# Shaping a nanobody against a rhodanese-like domain

An arginine stands on a loop at the edge of this binding site, offering both a positive charge and a long side chain to lean against. It belongs to the target, a rhodanese-like domain-containing protein from Achromobacter. The binder is a 120-residue nanobody.

Target sequence: MKQISDVAVPAREAAGESGSVILDVRRRPVFEAATDQIPGSKWRDPAEAGQWLHELDPSIPTIVYCVHGHEVSQSVALTLNEAGISARYIQGGIEAWREAGLPLVNKTEGAVE

Starting nanobody: DVQLVESGGGLVQAGGSLGLSCAASGTVSDFAIMGWYRQAPGKQREMVATSYFLAGSAYADSAKGRFTISRDNAKNTVYLQMNSLKPEDTAVYYCNYKGVSGSGTLEEYWGQGTQVTVSS

Nothing here is measured: all structures and effects on binding are computed. Residues are numbered sequentially along each chain, without an antibody numbering scheme.

The binder's CDR1 reaches the target's arginine, R27, and the helix running from E71 to A83. CDR2 covers target P46 to L53, while CDR3 lies between the helix and the target's N-terminus. Each variant is compared with the baseline, the best design up to that point.

## The rim of the site and the CDR3 backbone

The first variant is S29->T/F53->R/L106->Y. Binder S29 hydrogen-bonds to target E71, F53 rests on target P46 and A47, and L106 covers target M1 to I4 and L78. The predicted result is a loss in affinity. T29 gives up the hydrogen bond, Y106 loses target Q3 and I4 while making a backbone bond to K2, and R53 sits near target R27. Repulsion between the arginines may contribute, though the edits cannot be separated.

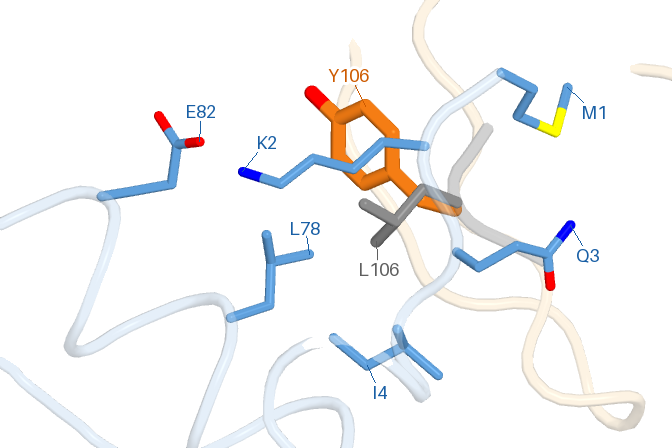
The binder's L106->Y edit near target M1 to I4 and L78, with the old side chain gray, the new one orange and target residues blue. The close-ups each come from a single predicted structure, whose polar contacts are dashed; some don't hold up in repeat predictions, and the text doesn't count them.

G99->V/V100->F/L106->F alters CDR3, where G99 grazes target L78, V100 sits against target I4, Q74 and L78, and L106 lies alongside. Carrying these edits, the binder is expected to attach far less firmly. No reliable placement emerges, so the new contacts are unknown. Three larger side chains may simply crowd the loop.

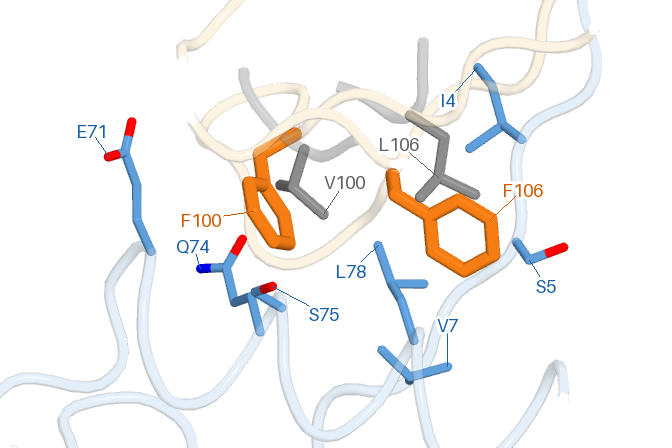
Binder edits L106->F and V100->F near target I4, Q74, S75 and L78.

G99->P changes only the glycine that grazes target L78. This variant is predicted to bind much less tightly than the baseline, and again its position is uncertain. Proline restricts the backbone and removes an amide hydrogen, either of which could disturb CDR3.

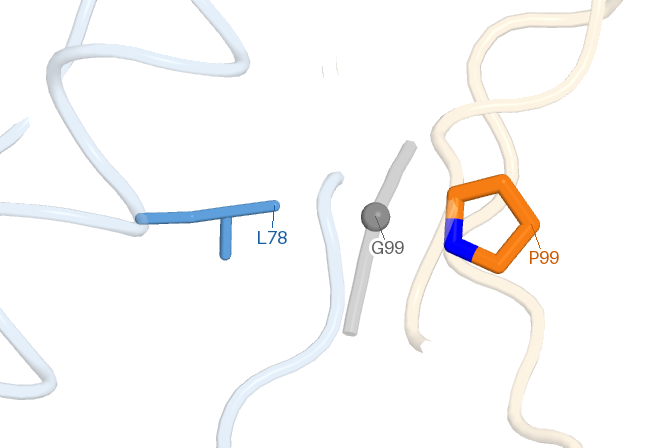
Binder edit G99->P beside target L78.

## The surface around target R27 and its neighbors

F31->E replaces a ring that lies against target R27, P46, V72 and S75. Against the baseline, it is predicted to make a poorer binder. E31 forms a salt bridge with R27 and keeps S75, but leaves P46 and V72. CDR3 gains hydrogen bonds to the target's N-terminus while V100 and L106 lose target L78. The new polar contacts apparently do not repay the lost nonpolar ones.

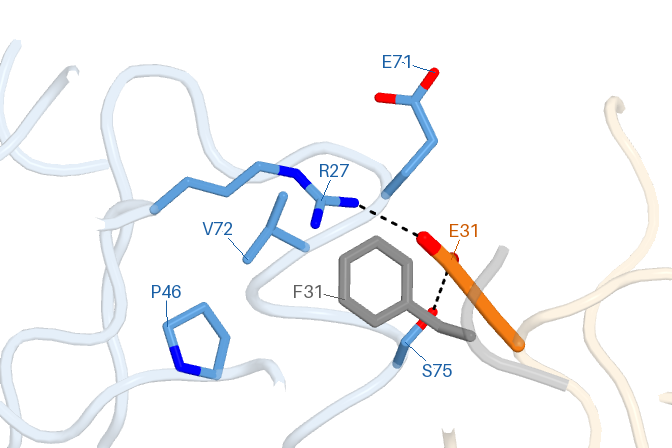
Binder edit F31->E among target R27, P46, V72 and S75.

In L54->Y/K98->R/L106->M, the original L54 touches target A47, K98 both leans on and forms a salt bridge with target E82, and L106 covers the target's N-terminus and L78. The modelled outcome is a large loss in affinity. Y54 still touches A47 and R98 retains the salt bridge, but the close fit against E82 is gone, and M106 loses target M1 and K2. Preserving a charge pair is evidently no guarantee, although no single edit can be blamed.

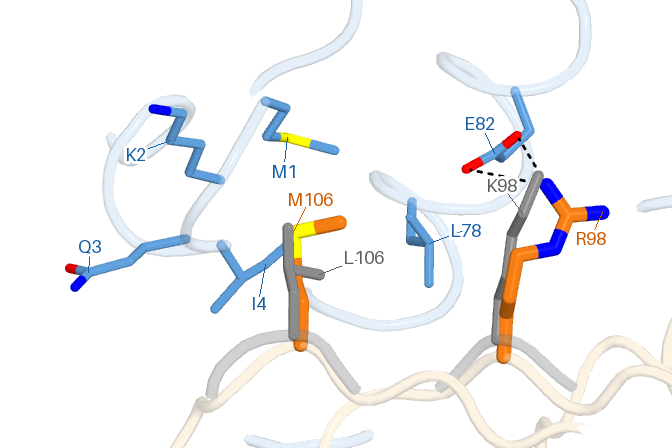
Binder edits L106->M and K98->R near target M1 to I4, L78 and E82.

F53->D puts an acid in place of the ring on target P46 and A47. With it, the binder is expected to hold the target far less firmly. D53 finds no lasting partner and the nanobody shifts: despite new CDR2 contacts, I33 loses target T79 and Y52 loses target G50. A carboxylate is costly to strip of water, and this largely nonpolar patch probably offers little in return.

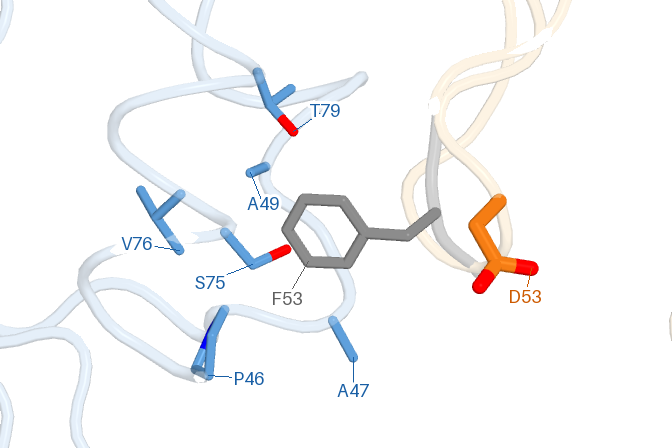
Binder edit F53->D near target P46, A47, A49 and T79.

F31->N places a neutral amide where the ring meets target R27, P46, V72 and S75. The variant is predicted to bind less tightly than the baseline. N31 hydrogen-bonds to S75 but leaves the other three, and although hydrogen bonds appear elsewhere, V100 loses target Q74 and L78. Both polar replacements thus suggest that position 31 needs broad nonpolar contact.

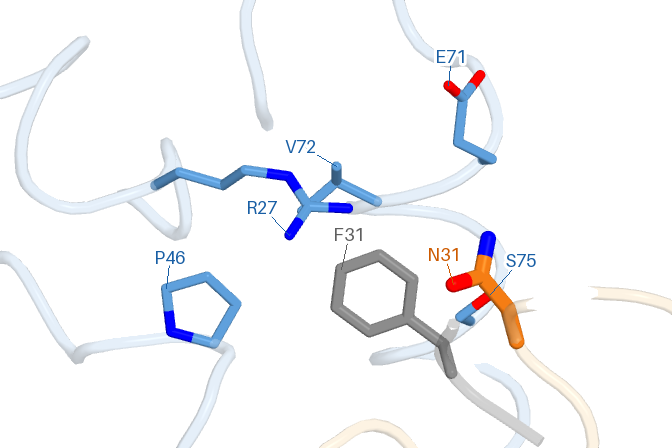
Binder edit F31->N among target R27, P46, V72 and S75.

## CDR3 beside the target's N-terminus

G104->S adds a small side chain to a residue that only brushes target I4 and Q74. The edit is predicted to make a better binder. S104 hydrogen-bonds to Q74, while L106 loses target K2. The hydroxyl probably helps by reaching a polar partner without replacing a large nonpolar side chain. This variant becomes the baseline.

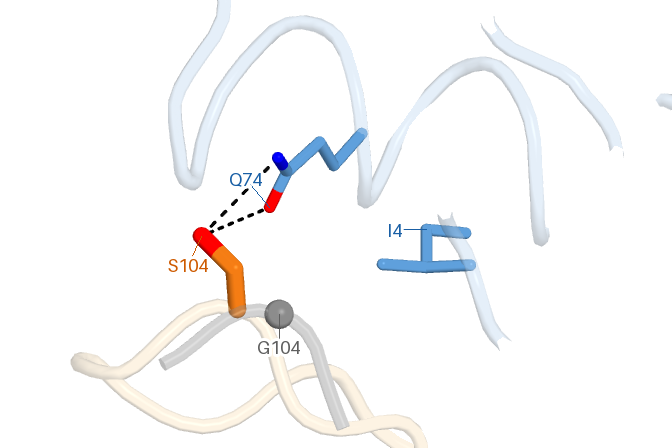
Binder edit G104->S beside target I4 and Q74.

L106->W enlarges a leucine that now touches target M1 and L78. The prediction is a large drop in affinity. W106 keeps L78 and trades M1 for target I4, while F31 and F53 gain contacts with the target helix. These contacts do not explain the drop, though the bulky indole may fit awkwardly.

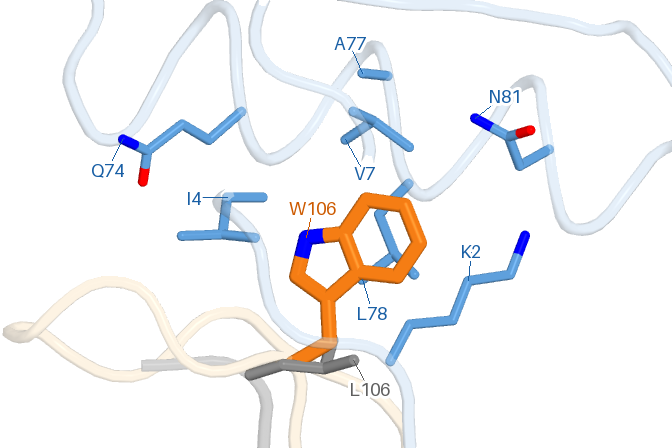
Binder edit L106->W near target K2, I4, Q74 and L78.

## CDR2 and its neighboring loops

L54->G removes the side chain that touches target A47. Carrying this edit, the binder is expected to attach more firmly. G54 lies lightly along target A47, E48, G50 and Q51. In the resulting design, F53 makes a backbone hydrogen bond to target G50 and reaches A49 and T79, suggesting that glycine lets the loop settle more favorably. The edit joins the baseline.

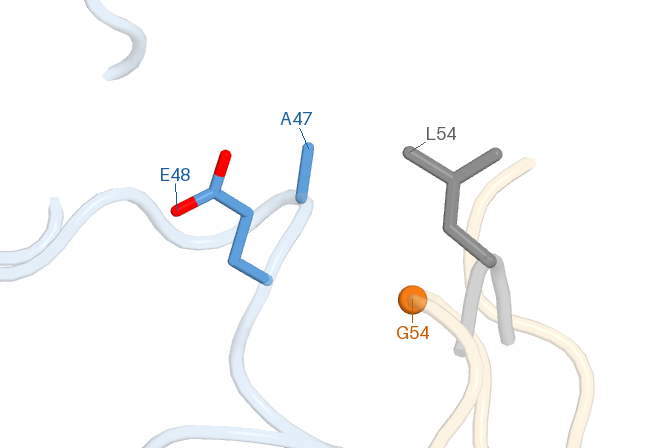
Binder edit L54->G beside target A47 and E48.

D30->W/F53->W/G99->R alters the salt bridge from D30 to target R27, the F53 ring against target A47, A49 and T79, and the glycine near target L78. This variant is predicted to bind far less tightly than the baseline. W30 lies against R27 and A47 without a salt bridge, and F31 loses R27. W53 keeps A47 and the backbone bond to target G50 but leaves A49 and T79, while R99 gains nothing. Added bulk and the lost charge pair are both plausible causes.

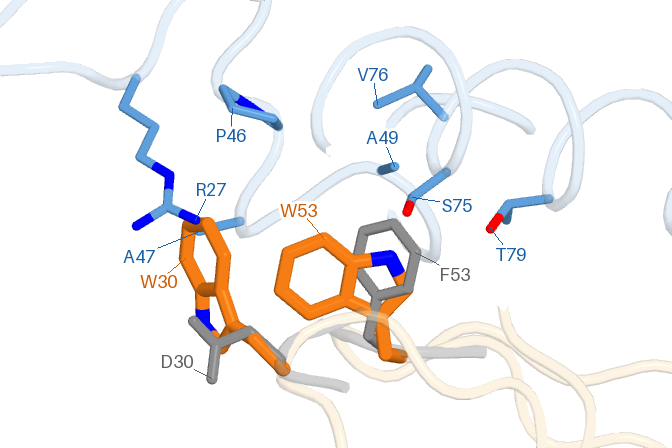
Binder edits F53->W and D30->W near target R27, P46, A47 and T79.

G56->H puts a ring on a residue that skims target G50 and Q51. Against the baseline, the computed result is a much poorer binder. H56 contacts G50 and hydrogen-bonds to target H54, but binder Y52 loses target L53 and A55 loses target Q51. The new contacts seem to come at the expense of the loop's overall fit.

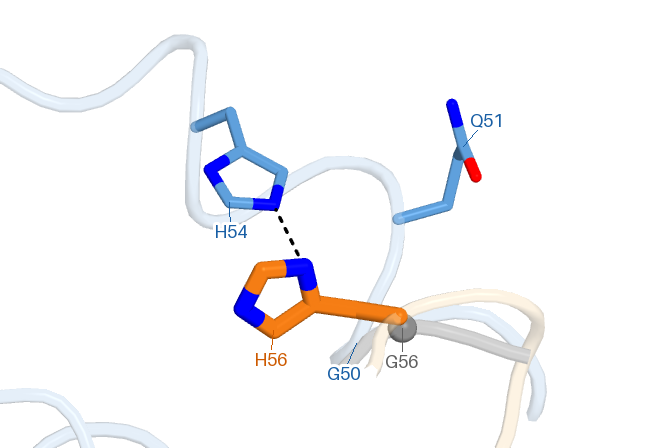
Binder edit G56->H near target G50, Q51 and H54.

In I33->D/Y52->F/G54->L, the original I33 rests on target L78, T79 and E82, Y52 meets target G50, L53, T79 and A83, and G54 skims the stretch from target A47 to Q51. A large loss in affinity is predicted, with no trustworthy pose. The variant undoes the helpful glycine edit and would probably place an acid beside E82, but the shares of the three edits are unknown.

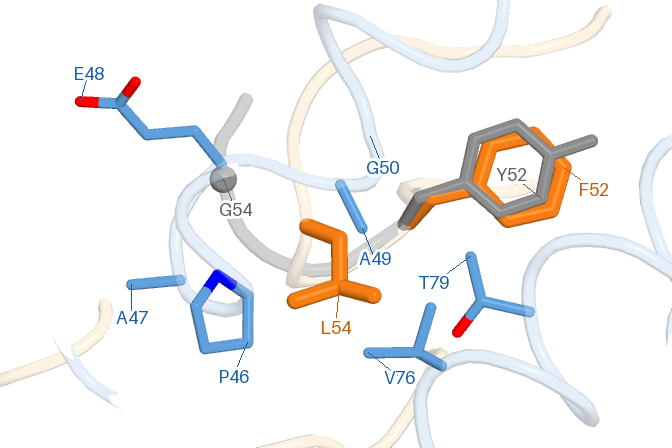
Binder edits G54->L and Y52->F, laid onto the earlier design's pose, near target A47, G50 and T79.

F31->L/G56->A/G99->A changes the ring against target R27, P46, V72 and S75, along with the glycines near target G50 and L78. With these edits, the binder is expected to attach far less firmly. L31 retains only V72 and S75, A56 presses against G50, and A99 still only grazes L78. Y52 again loses target L53, and K98 fits less closely against target E82. A smaller residue at 31 and a larger one at 56 may both contribute.

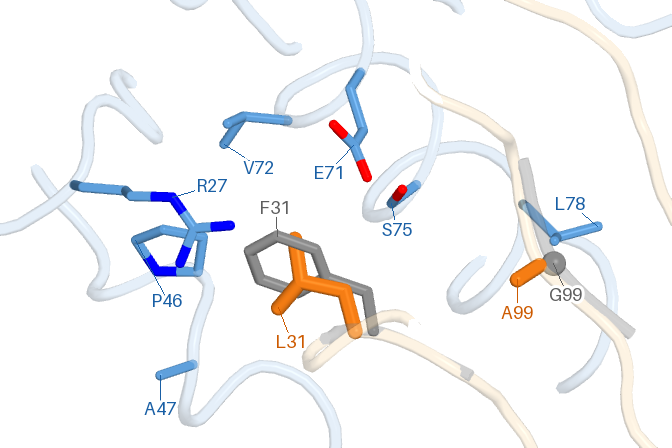
Binder edits F31->L and G99->A near target R27, P46, V72, S75 and L78.

## The helix face around target T79 and E82

Y52->F/A55->G/A58->K edits the tyrosine against target G50, L53, T79 and A83, the alanine on target Q51, and an alanine with no regular partner. The variant is predicted to bind more tightly than the baseline. F52 exchanges G50 for target E82, G55 lightly meets G50 and Q51, and K58 hydrogen-bonds to the backbone of E82. A less polar ring, a more flexible turn and the new bond could each help. All three edits are carried forward.

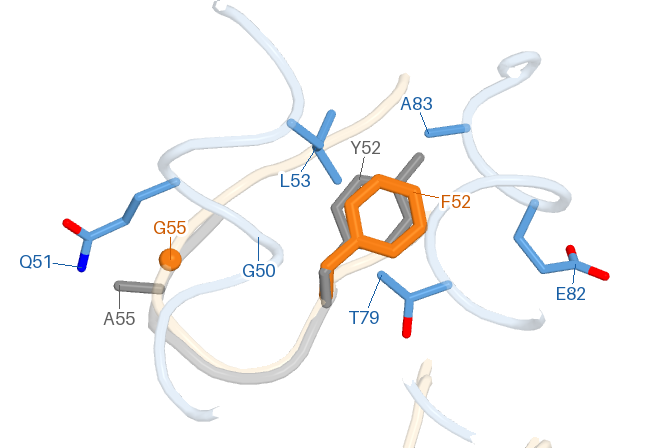
Binder edits Y52->F and A55->G near target G50, Q51, L53, T79 and E82.

F52->R/F53->Y/G54->Y replaces the ring against target L53, T79, E82 and A83, plus two residues whose backbones hydrogen-bond to target G50 and Q51. It is predicted to leave a much poorer binder, and the complex cannot be placed with confidence. Charge at 52 and bulk at 54 are likely, though unseparated, causes.

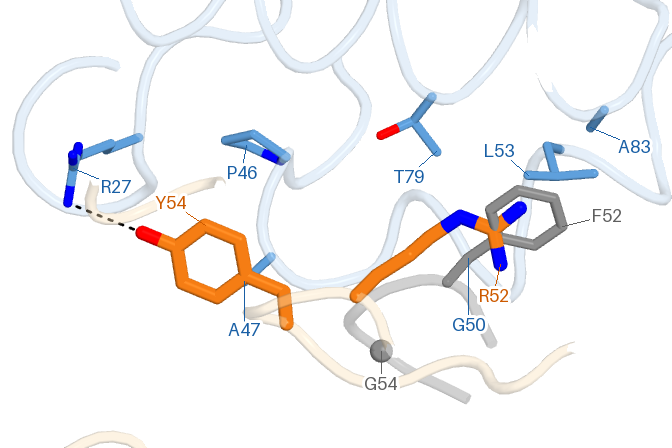
Binder edits F52->R and G54->Y near target A47, G50, L53, T79 and A83.

I33->V shortens the side chain lying on target L78, T79 and E82. The prediction is no real difference in affinity. V33 keeps T79 and E82 but loses L78, a contact that seems dispensable from this position. The baseline retains isoleucine.

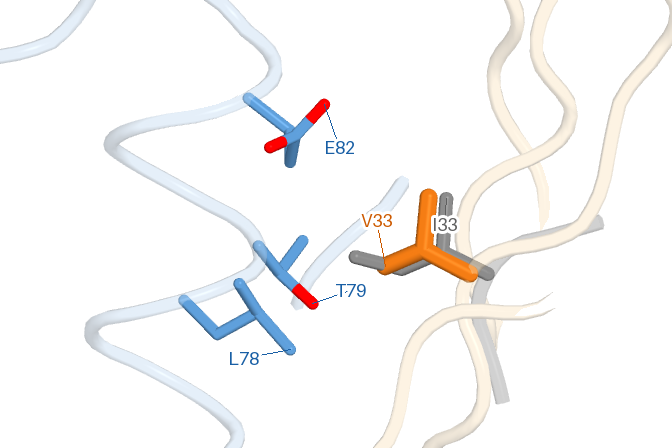
Binder edit I33->V beside target L78, T79 and E82.

V28->L/F53->P/G99->A changes a valine with no lasting target contact, the phenylalanine whose backbone bonds to target G50, and the glycine grazing target L78. Carrying these edits, the binder is expected to attach more firmly. P53 keeps the backbone bond and adds contact with target T79, while L28 and A99 make no new contacts. Proline may hold CDR2 in a suitable shape, though its contribution is not isolated. This variant becomes the baseline.

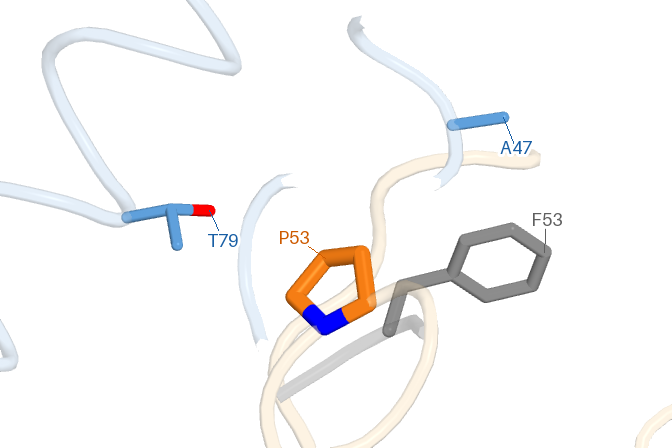
Binder edit F53->P beside target A47 and T79.

## The whole interface

The best design carries V28->L/Y52->F/F53->P/L54->G/A55->G/A58->K/G99->A/G104->S. It is predicted to bind far better than the starting nanobody, and its interface is modelled with confidence.

Final nanobody: DVQLVESGGGLVQAGGSLGLSCAASGTLSDFAIMGWYRQAPGKQREMVATSFPGGGSKYADSAKGRFTISRDNAKNTVYLQMNSLKPEDTAVYYCNYKAVSGSSTLEEYWGQGTQVTVSS

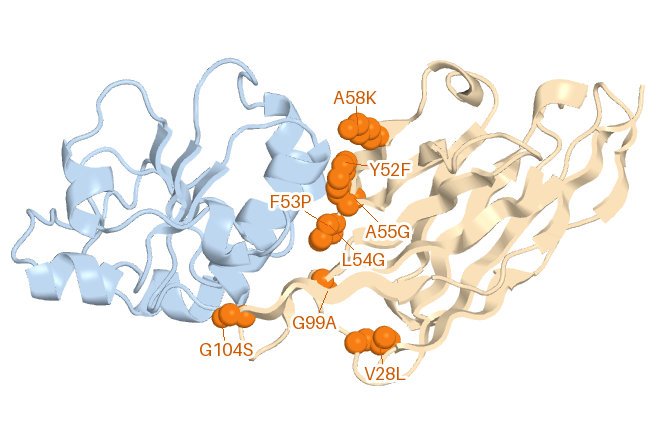
The final complex, with the target pale blue, the binder pale orange and side chains that differ from the start shown as orange spheres.

The predictions favor nonpolar side chains along the target helix. Binder F31 spans target R27, P46, V72 and S75, and F52 covers target L53, T79, E82 and A83. Isoleucine or valine serves at 33, while V100 and L106 supply moderately sized side chains around target L78.

In CDR2, they favor a compact turn, with proline at 53 and glycines from 54 to 56, where the backbone hydrogen-bonds to target G50 and Q51. Polar groups complete the interface: S104 bonds to target Q74, K98 pairs with the charge of target E82, and K58 reaches its backbone.

The predictions argue against polar replacements for F31, an acid at 53, histidine at 56, proline at 99 and tryptophan at 106. Here, a new hydrogen bond or salt bridge tends to be favored only when the surrounding nonpolar fit largely survives.